Minibinder edits against a cupin domain from Myxococcota

The binder covered a surface of strands and loops on a cupin type-2 domain-containing protein from Myxococcota. Leucines, prolines, a valine and a histidine lay across this patch, along with several arginines.

Target sequence: MVAPMRRIALTAFPLLALACGGAAPAGWTTPRSVELVGESDRPLAARTIVDEPGVRVLSIRIAPGGRLPEHVIPHPVCITAVAGEGTVLVDGEPHRLDGEHVVLVPTGQPHVVEPAPDQALLLVVHQLRGARGPDAP

Starting minibinder, 74 residues: QKNFDFSSPDFKLPPAVIKYAVLKNAGKDIADAEKKFNAALDSPAMTKEKKEEMAEFFVEILGDKEIARAILAR

The two are predicted to dock like this:
Amino acid sequence: MVAPMRRIALTAFPLLALACGGAAPAGWTTPRSVELVGESDRPLAARTIVDEPGVRVLSIRIAPGGRLPEHVIPHPVCITAVAGEGTVLVDGEPHRLDGEHVVLVPTGQPHVVEPAPDQALLLVVHQLRGARGPDAP
Amino acid sequence: QKNFDFSSPDFKLPPAVIKYAVLKNAGKDIADAEKKFNAALDSPAMTKEKKEEMAEFFVEILGDKEIARAILAR
Repeated sequence: MVAPMRRIALTAFPLLALACGGAAPAGWTTPRSVELVGESDRPLAARTIVDEPGVRVLSIRIAPGGRLPEHVIPHPVCITAVAGEGTVLVDGEPHRLDGEHVVLVPTGQPHVVEPAPDQALLLVVHQLRGARGPDAP
Repeated sequence: QKNFDFSSPDFKLPPAVIKYAVLKNAGKDIADAEKKFNAALDSPAMTKEKKEEMAEFFVEILGDKEIARAILAR
């Protein structure tokens, strides 16, 4: 179980963390460079970069031989490979993902992400929630 | 703290959980989907560890704490 109180109560910088949410994403109000998920001993590692009503952005690293398992997002999704290449399976159909191709997944379509053989795949994923959040049909 | 491996071939979101999440987040009628969601989570094959793993996936990847909490409540 994930409890919101644990992430809030234990932050090491209470002066600034209350305004910015501490370890949670700082939002989209200040320009900044954001470090993507780096090397990890986990086969799949993720970090939320931005979580706003109109968009959620996350960094995901998939180790060689790993995968992002089948799931559905209730918004359009743009999947971008920052490093490595692979395939997005949308309803079982392969779509190329590499340095020259992003994959657009329509709302509600199940998809899987797999790195090419022997490669890690570093992703940035945009979950496109709309201009003002979830009032779309 | 658990070190779940979402890349495992054994990790799979049940179709009933996926459908419930889609309908609930779209603000649509969930009465039938909720019954199937509960049945999937109450099945003998759905262990406490599988529920914890699934809930963590909803938080980390899907960004849906509300559904994660609903999974753990069953």

The binder met this surface with its N-terminal loop and helices 1 and 3. Each mutant was made from, and compared with, the best design so far, called the template. However plausible they look, the structures and binding effects here were computed, not measured.

V22L, in helix 1, was predicted to be an affinity-enhancing change. Both valine and leucine rested against target V72, while binder G63 gained a backbone hydrogen bond to target R129. The longer aliphatic side chain may have fitted this nonpolar spot better. The mutant became the template.

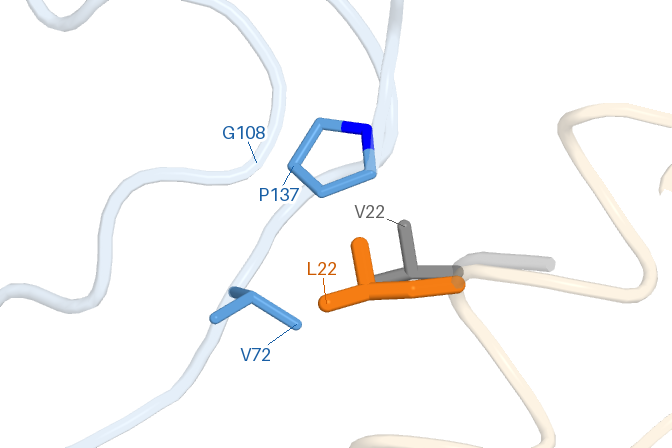
V22L is shown with target V72, G108 and P137, with the old side chain gray, the new one orange and target residues blue. Here and below, any dashes link polar atoms that lie close in one sampled model; the text follows the consensus of the predictions, so the two can differ.

When I18S was introduced in helix 1, the modelled complex was weaker. Isoleucine had leaned on target V72, but the serine mutant could not be placed reliably on the target, so no new contacts were available to explain the result. The template was unchanged.

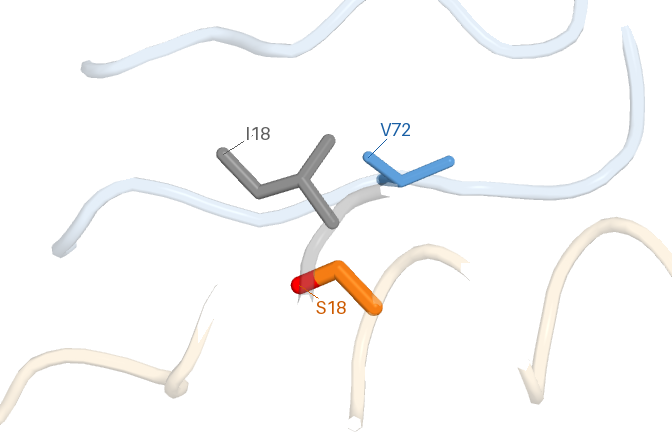
I18S is shown beside target V72.

The binder was changed by F4M in the N-terminal loop and L62I in helix 3, with no net effect on predicted binding. Position 4 traded a backbone hydrogen bond to target R42 for one with the backbone of target A46. Isoleucine at 62 touched target H71 and I73, as leucine had. The binder shifted, and its loop both gained and lost contacts, which may have balanced out. Neither edit was kept.

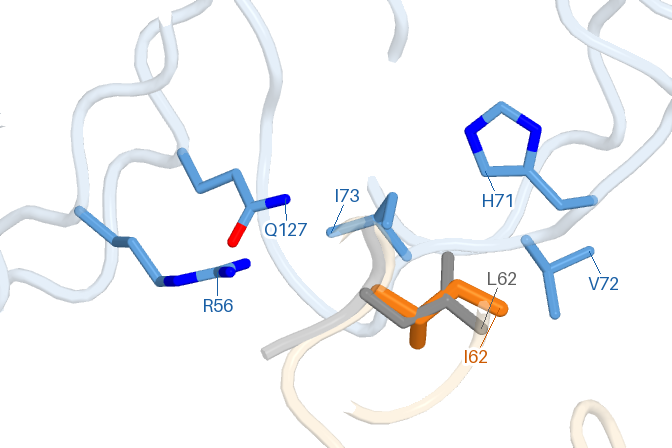
L62I is shown with target R56, H71, V72, I73 and Q127.

Once G63A was made, just after helix 3, the binder was expected to grip the target more loosely than the template did. Glycine's backbone hydrogen bond to target R129 gave way to an alanine contact with target R56. Other losses included the salt bridge from binder E60 to target R42. Glycine allows backbone shapes that alanine resists, and this loop may have needed one. G63 stayed.

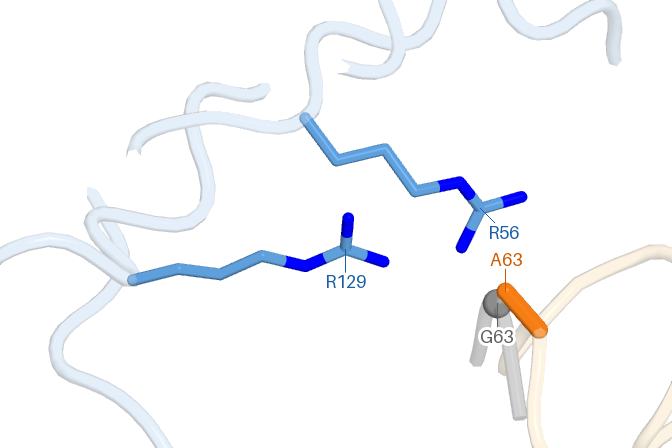
G63A is shown with target R56 and R129.

The computed effect of A21L, in helix 1, on binding was favorable. Alanine had made no consistent contact, whereas leucine reached target P74. A proline ring offers a nonpolar face, and covering it probably accounted for the gain. A21L was carried forward.

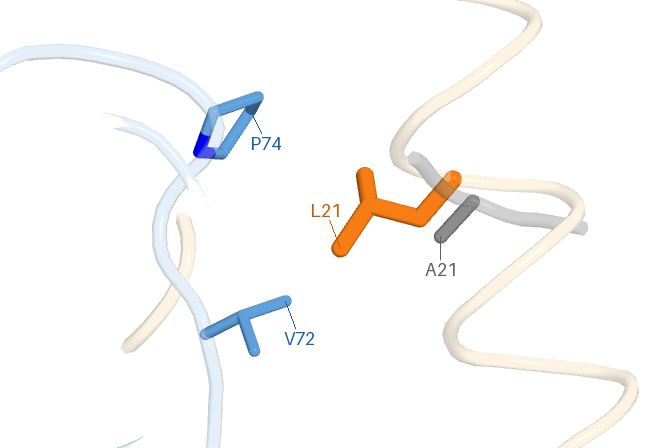
A21L is shown with target V72 and P74.

With L62Q in helix 3, the binder was predicted to bind more loosely. Leucine had lain against target H71 and I73; glutamine instead formed a hydrogen bond to the backbone of target V72. The binder moved, taking its L21 and L22 off target P74. The new bond apparently did not repay the lost nonpolar packing, and the edit was dropped.

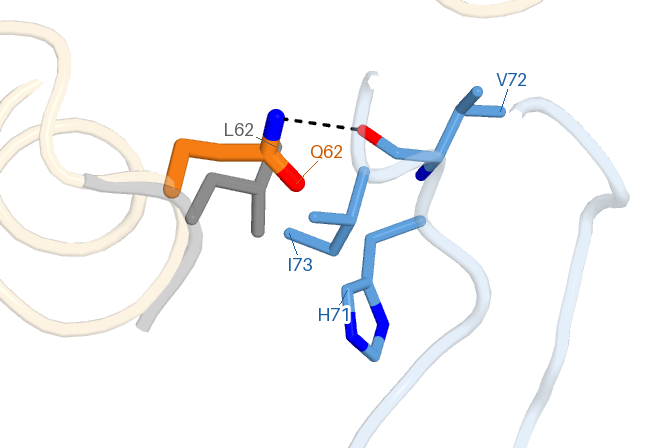
L62Q is shown with target H71, V72 and I73, with the old binder overlaid on the new pose.

In the modelled complex, the helix 1 edit L22N was a strongly affinity-reducing change. Leucine had covered target V72 and P74, while asparagine only grazed target G108. The binder shifted, and its L21 also left target P74. A polar amide seemed a poor match for a patch that had accepted valine and leucine. The template retained L22.

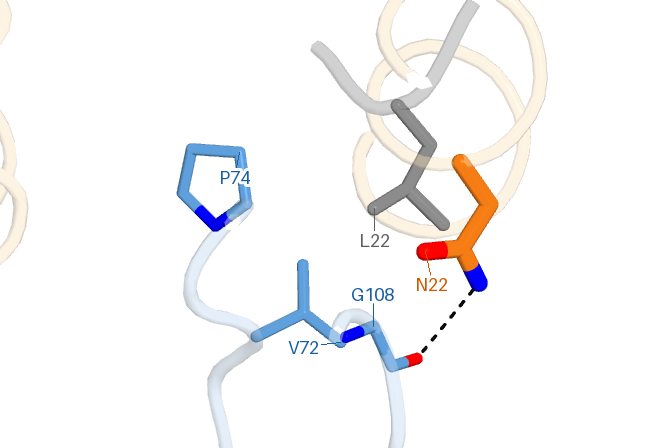
L22N is shown with target V72, P74 and G108.

When F6G in the N-terminal loop and F57Y in helix 3 were introduced together, the predicted complex was much weaker. Binder F6 had contacted target L44 and P69, and binder F57 had sat against target L68, P69 and H71. No dependable placement emerged for the mutant. Removing one ring or adding a hydroxyl to the other could each have spoiled the packing around target P69, but their effects could not be separated. Both were discarded.

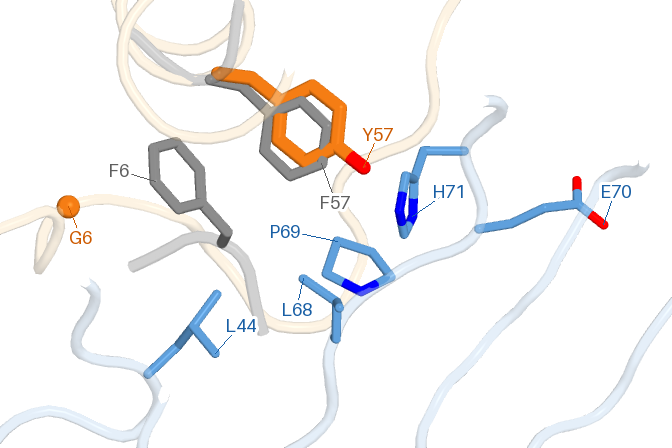
F57Y and F6G are overlaid on the earlier pose, with target L44, L68, P69, E70 and H71.

Helix 3 was changed by I61Y, and a large impairment of predicted binding followed. Tyrosine preserved isoleucine's contact with target L68 and its backbone hydrogen bonds to target R56 and Q127, and also reached target L44, A46 and I60. However, the binder shifted and its F57 came off target L68. The bulky ring may have won its extra contacts by displacing its neighbors. I61 was kept.

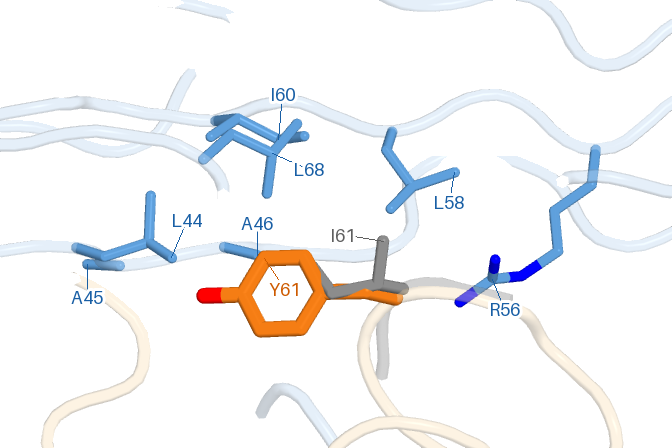
I61Y is shown among target L44, A46, R56, L58, I60 and L68.

Once L22F in helix 1 and F57I in helix 3 were made, the expected grip was far looser than the template's. Binder L22 had engaged target V72 and P74, and binder F57 had engaged target L68, P69 and H71. The mutant's position on the target was uncertain. Crowding at 22, loss of the flat ring at 57, or both could have been responsible. The template stood.

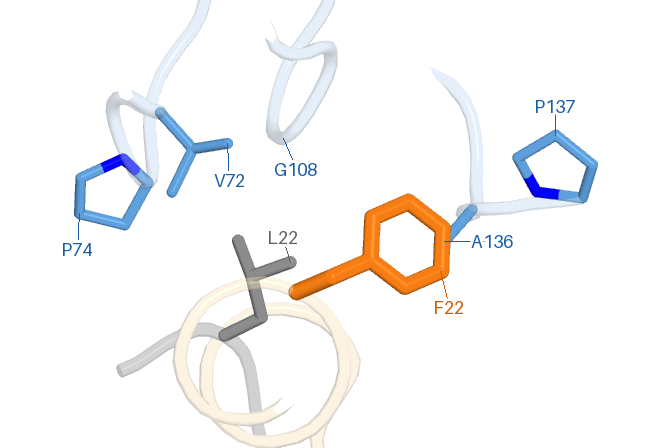
L22F is shown with target V72, P74, G108, A136 and P137.

The predicted effect of V59Q with E60S, both in helix 3, was severely detrimental. Both original residues had hydrogen-bonded to target R56 through their backbones, and the mutant had no reliable binding position. Such bonds do not require a particular side chain, so the contacts did not directly explain the loss; the end of the helix may have been disturbed. Neither edit was retained.

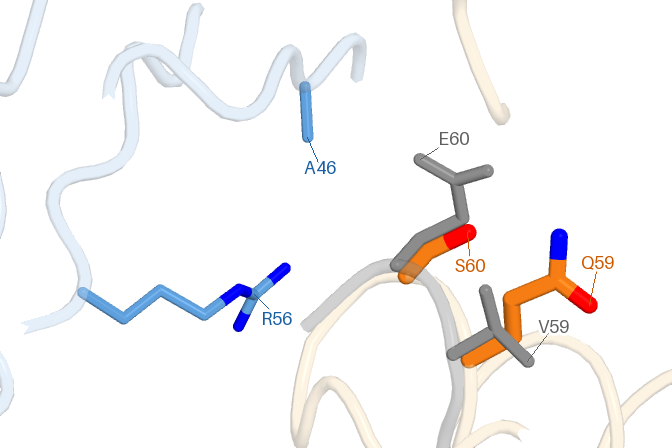
E60S and V59Q are overlaid on the earlier pose, with target A46 and R56.

With N25H in helix 1, the binder was computed to bind more tightly. Asparagine and histidine both touched target P74, and no new contact accounted for the gain. The histidine ring may simply have fitted the proline better. This mutant became the template.

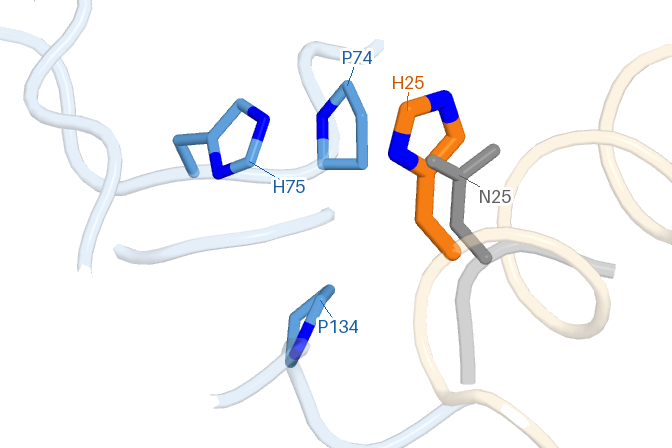
N25H is shown with target P74, H75 and P134.

F11V, in the N-terminal loop, was modelled as a sharply affinity-reducing change. Phenylalanine had pressed against target P69, which valine scarcely reached. The binder shifted, its F6 left target L44, and its S7 lost a hydrogen bond to the backbone of target R67. A new salt bridge from binder E56 to target R42 did not make up the difference. The ring probably helped seat the whole loop, and F11 stayed.

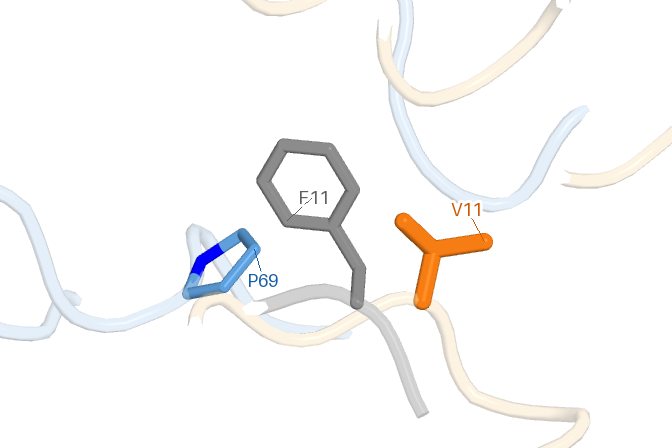
F11V is shown beside target P69.

When H25Y was introduced in helix 1, the predicted complex was weaker. Histidine had touched target P74, while tyrosine spread over target V72 and I73 as well. The binder moved and its N-terminal loop changed partners, with binder F6 leaving target P69. As with I61Y, a larger side chain seemed to gain local contact at a cost elsewhere. The template kept H25.

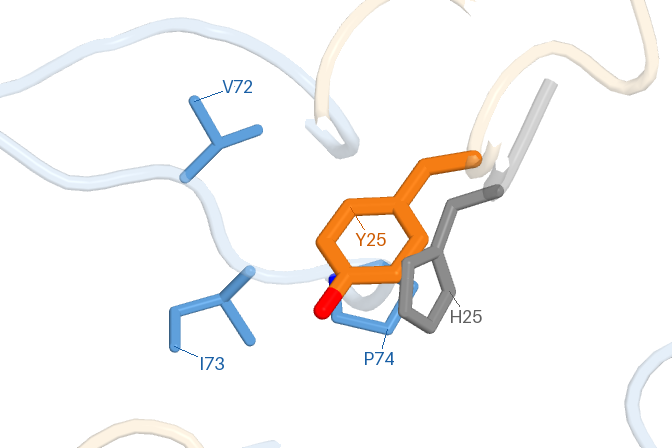
H25Y is shown with target V72, I73 and P74, with the old binder overlaid on the new pose.

The binder was changed by I18S in helix 1 and A70L in helix 4, and predicted binding was enhanced. Serine only brushed target V72, where isoleucine had packed, and binder position 70 had no consistent target contact before or after. Binder F4 gained a backbone hydrogen bond to target R42, and binder L22 reached target G108. I18S alone had hurt an earlier template, so its effect appeared to depend on context. A70L may have helped within the binder's fold, or binder L21 and H25 may have made the isoleucine dispensable; no mutant separated these possibilities. Both edits were carried forward.

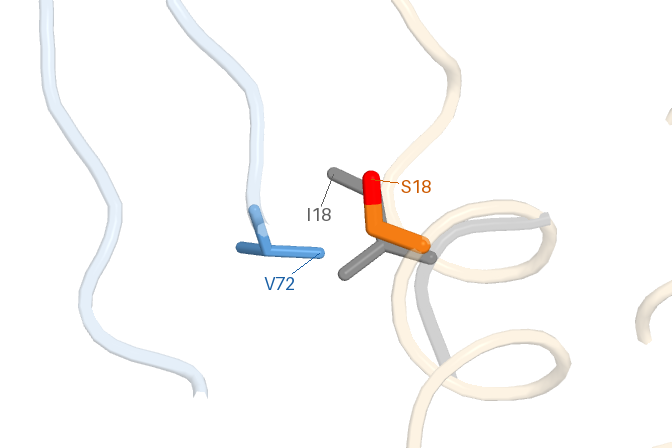
I18S is shown next to target V72.

Once F4D was made in the N-terminal loop, the binder was expected to hold the target more loosely. Aspartate replaced the backbone hydrogen bond to target R42 with packing and a salt bridge to the same arginine, while binder D5 lost contact with target P43. Charge pairs must compete with water, and this one may have been worth less than the loop arrangement it replaced. The edit was dropped.

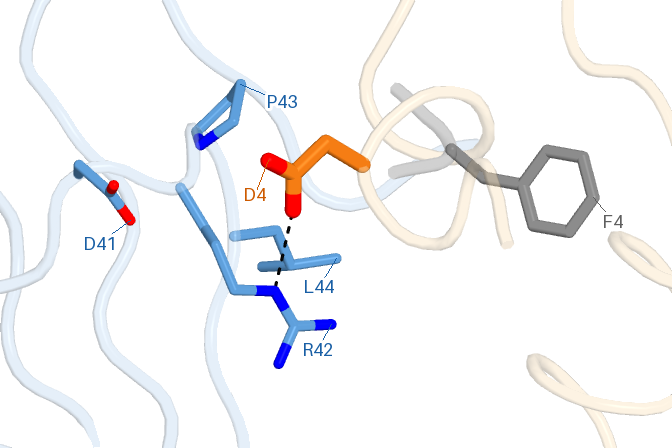
F4D is shown with target D41, R42, P43 and L44.

The computed effect of F4Y with L13I, both in the N-terminal loop, was favorable. Position 4 lost its backbone hydrogen bond to target R42 and made no consistent contact, while isoleucine at 13 touched target H71 as leucine had. Binder F57 and L62 gained contact with target L68 and I73, respectively. Better seating of helix 3 may explain the gain, though neither edit could be credited alone. Both were kept.

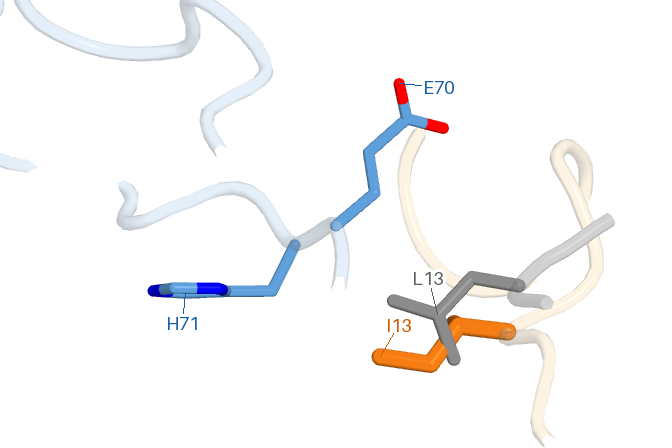
L13I is shown with target E70 and H71.

That mutant was the best design overall and was predicted to bind far better than the start. It carried F4Y, L13I, I18S, A21L, V22L, N25H and A70L.

Final sequence: QKNYDFSSPDFKIPPAVSKYLLLKHAGKDIADAEKKFNAALDSPAMTKEKKEEMAEFFVEILGDKEIARLILAR

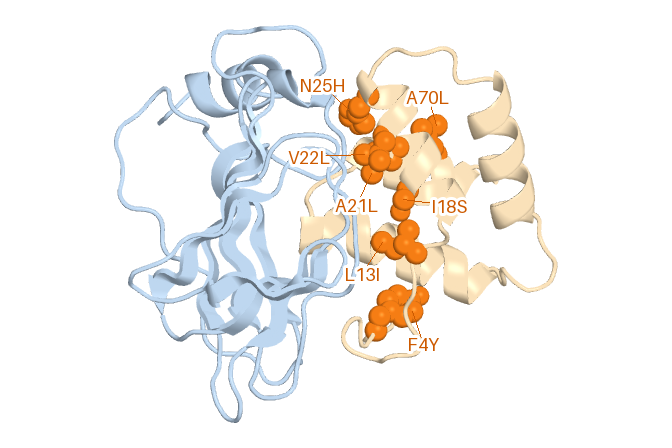
The whole final complex is shown with the target pale blue, the binder pale orange and the side chains that differ from the start as orange spheres.

Overall, the predictions favored closely fitted, mostly nonpolar cover of the target loop from L68 to P74. Binder phenylalanines 6, 11 and 57 surrounded target P69, although only F11 was tested alone. Around target V72 and P74, the preferred binder residues were leucine at 21 and 22 and histidine at 25. Aliphatic side chains at binder 13 and 62 covered target H71, and isoleucine at binder 61 met target L44 and A46. Hydrogen bonds completed the interface, including those from binder S7 to the backbone of target R67 and from the backbones of binder L62 and G63 to target Q127 and R56.

The predictions disfavored polar amides at binder 22 or 62, valine at 11, tyrosine at 25 or 61, aspartate at 4 and alanine in place of glycine 63, as well as the paired edits tried at 6 and 57, 22 and 57, and 59 and 60. An added contact or salt bridge was not enough by itself; the favored designs largely preserved how the rest of the binder sat on the target.